A leucine at the start of a helix, just past a loop tyrosine, marked the site on the target, a response regulator receiver domain-containing protein from Stigmatella. An 85-residue minibinder was modelled against it. All structures and binding effects described here were computed, not measured.

Target sequence: MRTRPRVLVLNGSEDLLEVLSEVLEMAGFEVQTARIPDLERGRVDVRELFRSFEPRAVVFDLSLPYKRSWDFLQRVKALPEAQGRAFVITTANARAAAHLTGPDALELVLKPYDLAELTRRVAHAVDMPLDAEDAPRWGPDLRTH

Starting binder: SHERNRKIIDTLMLRLLYNAVRTRVGFLDAMANADKLGLTEEDKEQKRRDFVEKTEKFARLWPIILDFLKANIKAEAADKAASGQ

A model of the two together, with the target as the first chain:
């Protein structure tokens, strides 16, 4: 009933995954992480990860090369197991991301980012209130049911 | 808020520093008492590898956390300038 919302964090950097996992845990989320290269190569089964963990939101790092990264993100979002999950995208390059996203912009967090901003975007994505003074300040809402 | 974010960063920094110091103290104590503890050469080598690994991890994570601290400081300064404070 009052379980911590589950968040899956996907990034190329194991060290950043560890830091982000700690941050989001302290913010009240239950977190699992995976390295994107491990998912792309099939070393970690992304469908099984969604089935076993059932994340309410996914934090996905859109990184170089951006076209490949974007294409992989689209494949993940298309999985039956990923339906109804919210996606929060982090990136270091807003222009590359904007070029790829088109008219249906995804929720983006630009790096280097304020950790409070990332936390707010994730909390908003899973409908978890953090604090009245931390009320979400967001772009287009990309939450899905 | 920027203050809440800073407290999270401070907590991570303190935890990382505490773990690094505890690891070093424990390693030095084990090596100083190796004969009393009956440590084999293989035991000693494993402890050296573990110590190096944990120290290198600290060295990798610390700059990441500092980058988040810098971003927090910069964001707070920008907000104050925009509000006219």
């Amino acid at each position: 009933m009052r379980t911590r919302p589950r968040v899956l964090v996907l990034n190329g950097s194991e060290d950043l995954l560890e830091v982000l996992s700690e941050v989001l845990e302290m913010a009240g989320f239950e977190v699992q992480t995976a390295r994107i290269p491990d998912l792309e190569r099939g070393r970690v089964d992304v469908r099984e990860l969604f089935r076993s963990f059932e994340p309410r939101a996914v934090v996905f790092d859109l990184s170089l090369p951006y076209k490949r990264s974007w294409d992989f993100l689209q494949r993940v979002k298309a999985l039956p197991e990923a339906q109804g999950r919210a996606f929060v995208i982090t990136t270091a390059n807003a222009r590359a991301a904007a070029h790829l996203t088109g008219p249906d912009a995804l929720e983006l967090v630009l790096k280097p980012y304020d950790l409070a901003e990332l936390t707010r975007r994730v909390a908003h994505a899973v409908d978890m209130p953090l604090d009245a003074e931390d009320a979400p300040r967001w772009g287009p809402d990309l939450r899905t049911h | 808020s920027h203050e809440r974010n800073r407290k999270i960063i401070d907590t991570l920094m303190l935890r990382l520093l505490y773990n690094a110091v505890r690891t070093r103290v424990g390693f030095l104590d084990a090596m100083a008492n190796a004969d009393k503890l009956g440590l084999t050469e293989e035991d000693k080598e494993q402890k050296r590898r573990d110590f190096v690994e944990k120290t290198e991890k600290f060295a990798r994570l610390w700059p990441i956390i500092l980058d988040f601290l810098k971003a927090n400081i910069k964001a707070e300064a920008a907000d104050k300038a925009a509000s006219g404070q």

That leucine, the target's Leu115, formed a nonpolar patch with Tyr113, Leu16, Val19, Val23 and Met26, edged by the acidic Asp15, Glu18 and Glu22. The binder laid two helices across it, the first bearing positions 4 to 15 and the second positions 54 to 71. Each trial made substitutions in the template, the best binder so far, and was compared with it.

Trial 1 combined Arg15Ala and Leu61Ser, and predicted binding was reduced. In the template, Arg15 formed a salt bridge with the target's Glu22, and Leu61 rested against the target's Asp15. The variant could not be placed reliably, and the loss could not be assigned to either substitution.

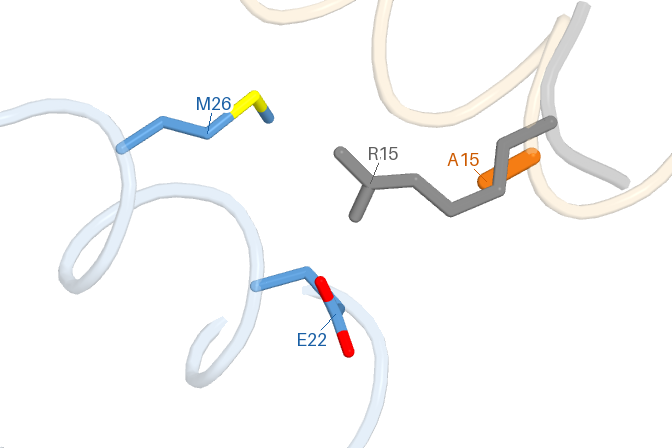
Arg15Ala overlaid on the template's pose near Glu22 and Met26, with the old side chain gray, the new one orange and target residues blue. Dashes in these pictures mark polar contacts in a single prediction; some don't hold up in repeat predictions, and the text doesn't count them.

In trial 2, Arg60Val with Ile64Leu gave a predicted loss. Arg60 had paired with the target's Asp15, while Ile64 lay against Asp15, Leu16 and Val19. Valine cannot form a salt bridge and leucine branches differently from isoleucine, so either might have mattered; the variant's position was uncertain.

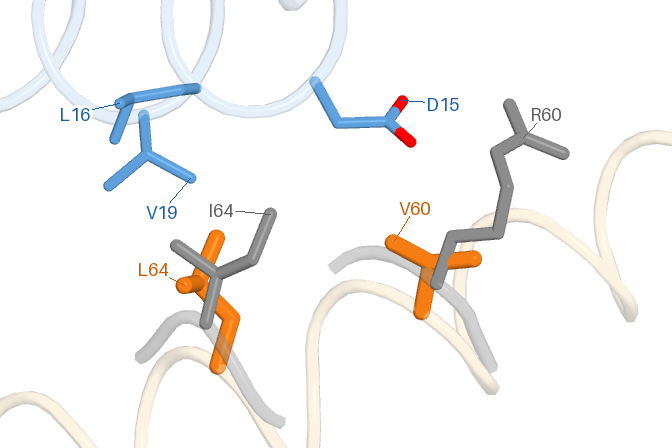
Arg60Val and Ile64Leu overlaid on the template's pose beside the target's Asp15, Leu16 and Val19.

Ile9Ala, in trial 3, greatly reduced predicted binding. Ile9 had leaned on the target's Leu115, and no dependable binding arrangement emerged without it. A methyl group was probably too small to supply the same nonpolar packing.

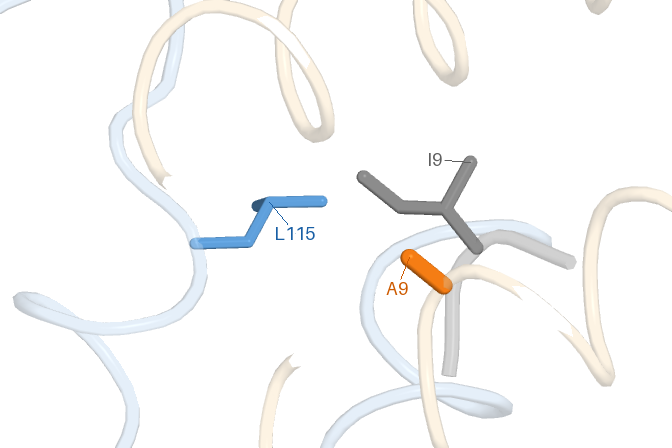
Ile9Ala beside the target's Leu115.

Trial 4 tested Phe68Ser, which brought a predicted loss. The ring had nestled among the target's Leu16, Val19, Leu20, Tyr113 and Leu115. The variant's placement was unresolved, but small, polar serine presumably left this hydrophobic hollow unfilled.

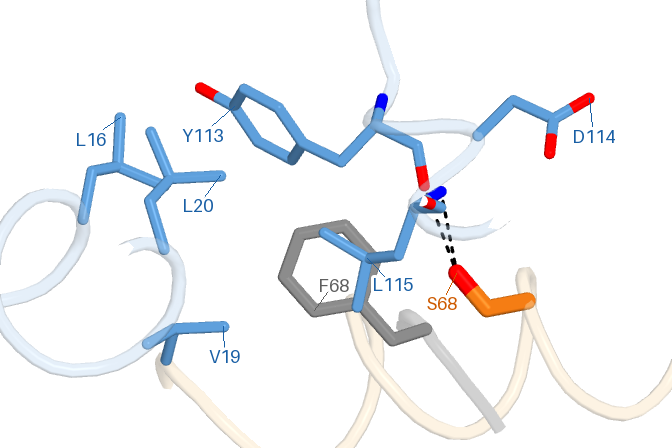
Phe68Ser among the target's Leu16, Val19, Leu20, Tyr113 and Leu115.

Ile9Thr and Arg60Ile together caused a large predicted loss in trial 5. Threonine put a hydroxyl where Ile9 had met the target's Leu115, and isoleucine removed the charge facing Asp15. No reliable complex was obtained, and their effects could not be separated.

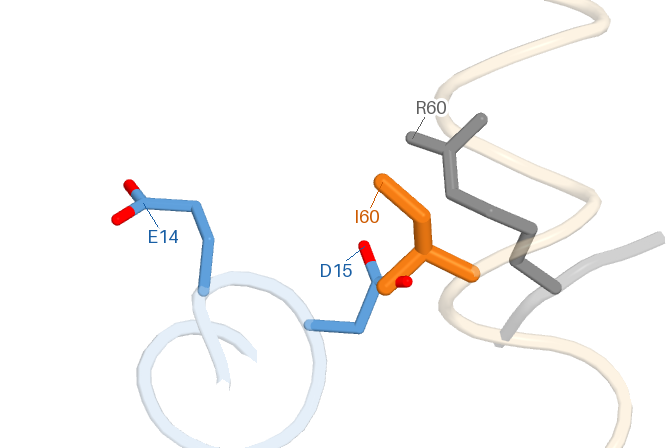
Arg60Ile overlaid on the template's pose near the target's Glu14 and Asp15.

Trial 6 paired Arg4Lys with Phe68Ser, and predicted binding fell sharply. Arg4 had only grazed the target's Asp131 and Asp134. The drop exceeded that for Phe68Ser alone, suggesting an added cost from lysine, though neither variant was placed well enough to show why.

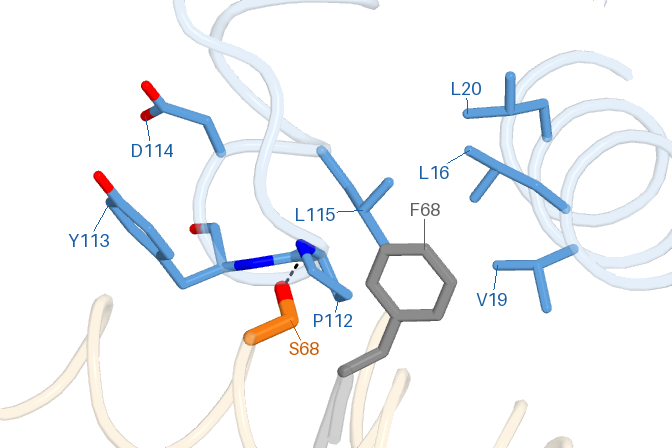
Phe68Ser facing the target's Leu16, Val19, Tyr113 and Leu115.

With Ile8Leu and Arg60His, trial 7 produced a large predicted loss. Ile8 had contacted the target's Val23 and Met26. Histidine, shorter than arginine and mostly neutral, was a doubtful partner for the target's Asp15, but the binder's position was unclear and neither substitution was isolated.

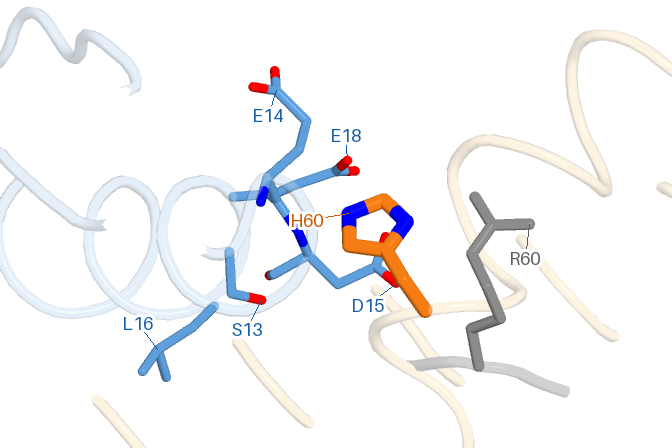
Arg60His overlaid on the template's pose near the target's Asp15, Leu16 and Glu18.

Leu12Asn, in trial 8, left predicted binding much reduced. Leu12 had covered the target's Glu22 and Met26. The variant had no trustworthy placement, plausibly because an amide is costly to bury against nonpolar surface without hydrogen-bond partners.

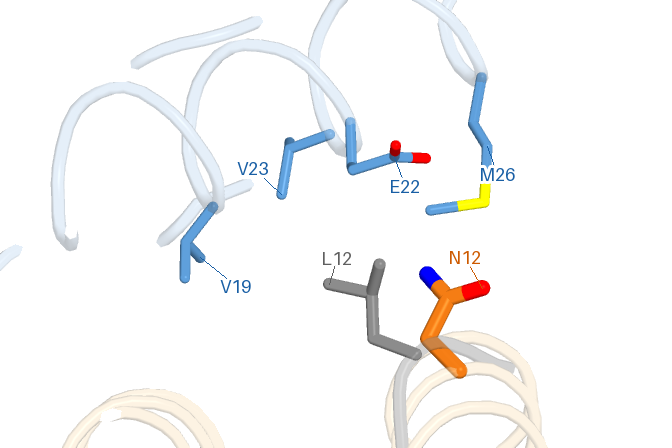
Leu12Asn overlaid on the template's pose beside the target's Val19, Glu22, Val23 and Met26.

Trial 9 tested Arg15Gly, and predicted binding was improved. The salt bridge to the target's Glu22 disappeared, and glycine merely brushed Trp138 and Leu142. The binder also shifted: its Arg4 reached the target's Ala116, and its Asn5 traded packing on Ala116 for packing on Asp114 and a hydrogen bond to the Leu115 backbone. The binder's Ile8 and Ile64 left the target's Met26 and Val19, respectively. The gain may have come from this reseating, and it suggested that the bridge was dispensable. This variant became the template.

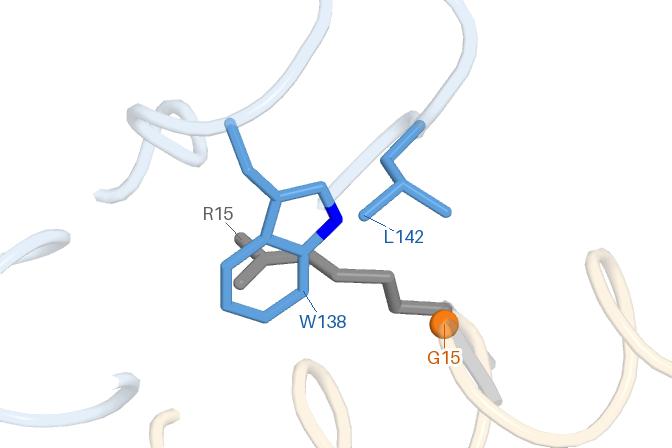
Arg15Gly near the target's Trp138 and Leu142, with the old binder overlaid on the new pose.

Arg4Tyr and Leu14Met gave a predicted gain in trial 10. Tyr4 kept arginine's contact with the target's Ala116 and added Asp134 and Ala135. Met14 reached the target's Trp138, whereas leucine had had no consistent partner. A broad ring and a flexible thioether could each have helped by covering more target surface. Both were carried forward.

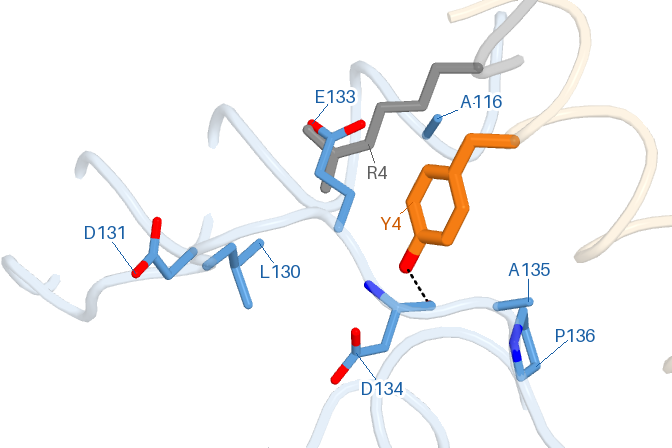
Arg4Tyr beside the target's Ala116, Asp134, Ala135 and Pro136.

In trial 11, Ile65Arg strongly reduced predicted binding. Ile65 had sat against the target's Val19, and the variant could not be positioned with confidence. Despite the acids nearby, a long, charged side chain probably fitted this nonpolar spot poorly.

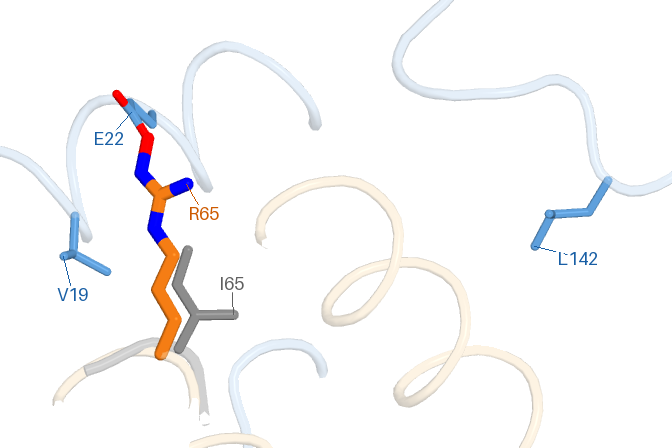
Ile65Arg near the target's Val19, Glu22 and Leu142.

Trial 12 introduced Ser1Asp and Ile64Val, for a predicted loss. Ser1 had skimmed the target's Ala116 and Arg120; aspartate kept only the faint Arg120 contact, with no salt bridge. Val64 touched the target's Leu16 and Val19, where isoleucine had touched Asp15 and Leu16. The smaller side chain may have packed less fully, but it was not tested alone.

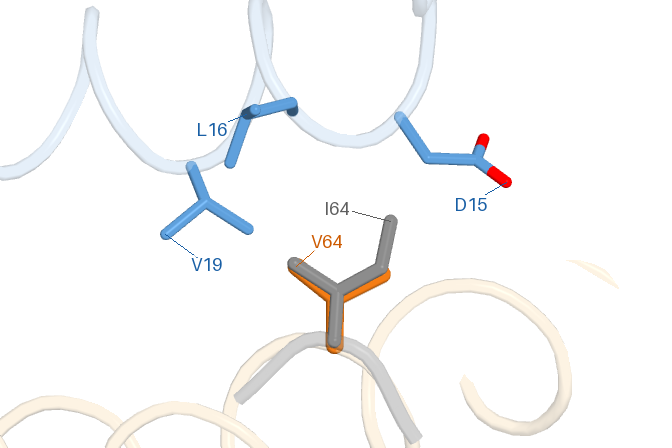
Ile64Val against the target's Asp15, Leu16 and Val19.

Predicted binding was improved by Gly15Arg with Pro63Ala in trial 13. Glycine had scarcely reached the target's Leu142, whereas the restored arginine bridged to Glu22 and lay along Glu22 and Met26. The binder's Ile64 also regained the target's Val19. Position 63 had no lasting target contact before or after, but replacing proline may have steadied the second helix. Since removing Arg15 had helped earlier, its value may have depended on context, or Pro63Ala may have supplied the gain. Both entered the template.

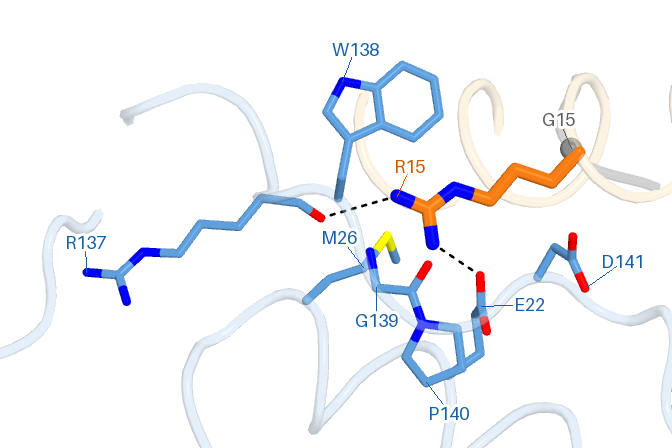
Gly15Arg near the target's Glu22, Met26 and Trp138.

Lys54Arg and Ala59Lys left predicted binding essentially unchanged in trial 14. Neither position engaged the target consistently in either form, which probably explained the tolerance. The binder's Asn5 gained packing on the target's Ala116 without evident benefit, and the template was kept.

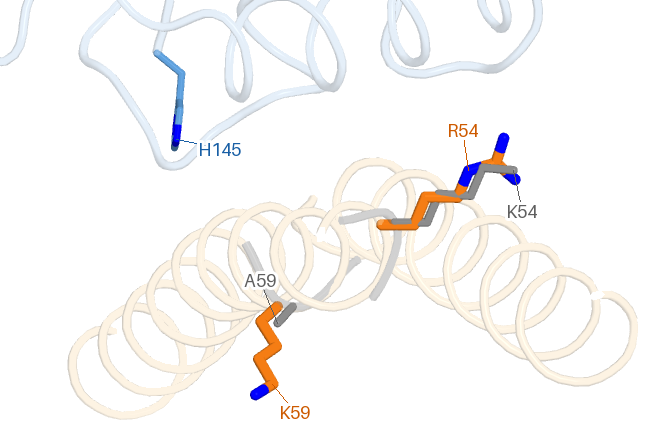
Lys54Arg and Ala59Lys with the target's His145.

Trial 15, Leu61Tyr with Ala71Leu, reduced predicted binding. Leu61 had touched the target's Asp15 and Glu18; tyrosine instead met Glu18 and Val19 and hydrogen-bonded to Glu22. Leu71 reached the target's Pro112, where alanine had made no regular contact. These added contacts did not explain the loss.

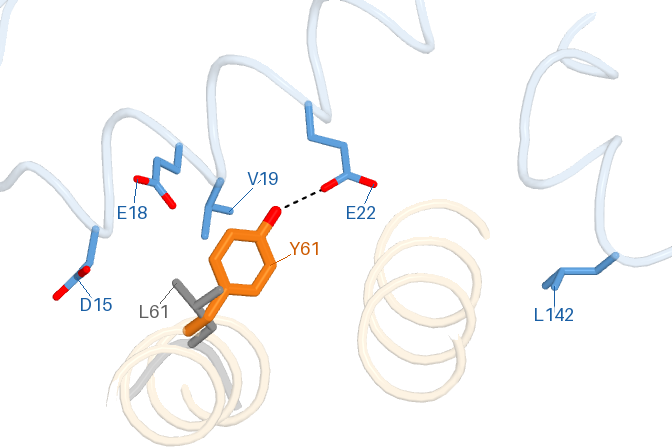
Leu61Tyr among the target's Asp15, Glu18, Val19 and Glu22.

In trial 16, Ile8Leu and Phe68Tyr led to a predicted loss. Leu8 kept the target's Leu115 and Ala116 but lost Val23, while Tyr68 kept Tyr113 and Leu115 but lost Leu16. The binder's Asn5 picked up packing on the target's Ala116. Altered branching or an added hydroxyl could have loosened the fit to the nonpolar patch.

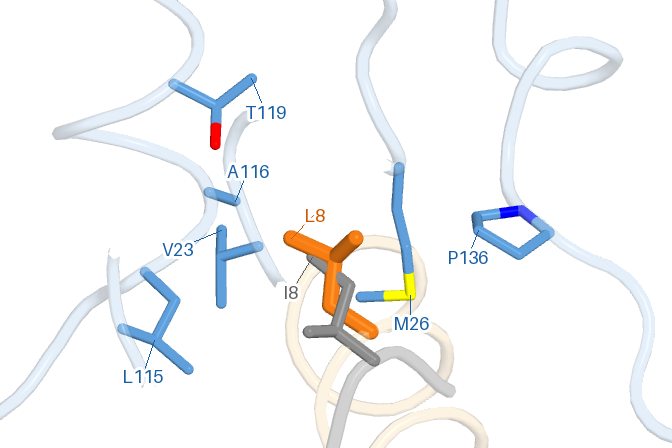
Ile8Leu near the target's Val23, Met26, Leu115 and Ala116.

The best design was that of trial 13, which differed from the start by Arg4Tyr, Leu14Met and Pro63Ala. Its predicted binding was greatly improved, and its interface was modelled with confidence.

Final binder: SHEYNRKIIDTLMMRLLYNAVRTRVGFLDAMANADKLGLTEEDKEQKRRDFVEKTEKFARLWAIILDFLKANIKAEAADKAASGQ

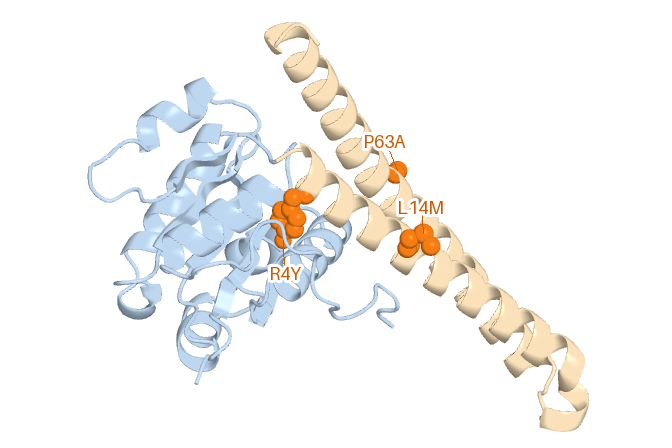
The final complex, with the target pale blue, the binder pale orange and side chains that differ from the start as orange spheres.

The predictions favored a binder that covered the target's nonpolar patch with well-fitted hydrophobic side chains: Leu12 over Val23 and Met26, Ile65 on Val19, and Phe68 against Leu16, Tyr113 and Leu115. Ile9 also mattered, although its Leu115 contact was not evident in the final model. Support for isoleucine at binder positions 8 and 64 and leucine at 61 came only from paired substitutions.

At the rim, the favored design set Lys57, Arg60 and Arg15 against the target's Glu18, Asp15 and Glu22, respectively, though Lys57 was never varied and Arg15 was not always beneficial. Its Asn5 hydrogen-bonded to the backbone of the target's Leu115 and Ala116, and its Tyr4 lay on Ala116 and Pro136. Met14 and Ala63 accompanied predicted gains without consistent contacts in the final model. The predictions argued most clearly against shrinking the binder's hydrophobic anchors or replacing them with polar or charged residues.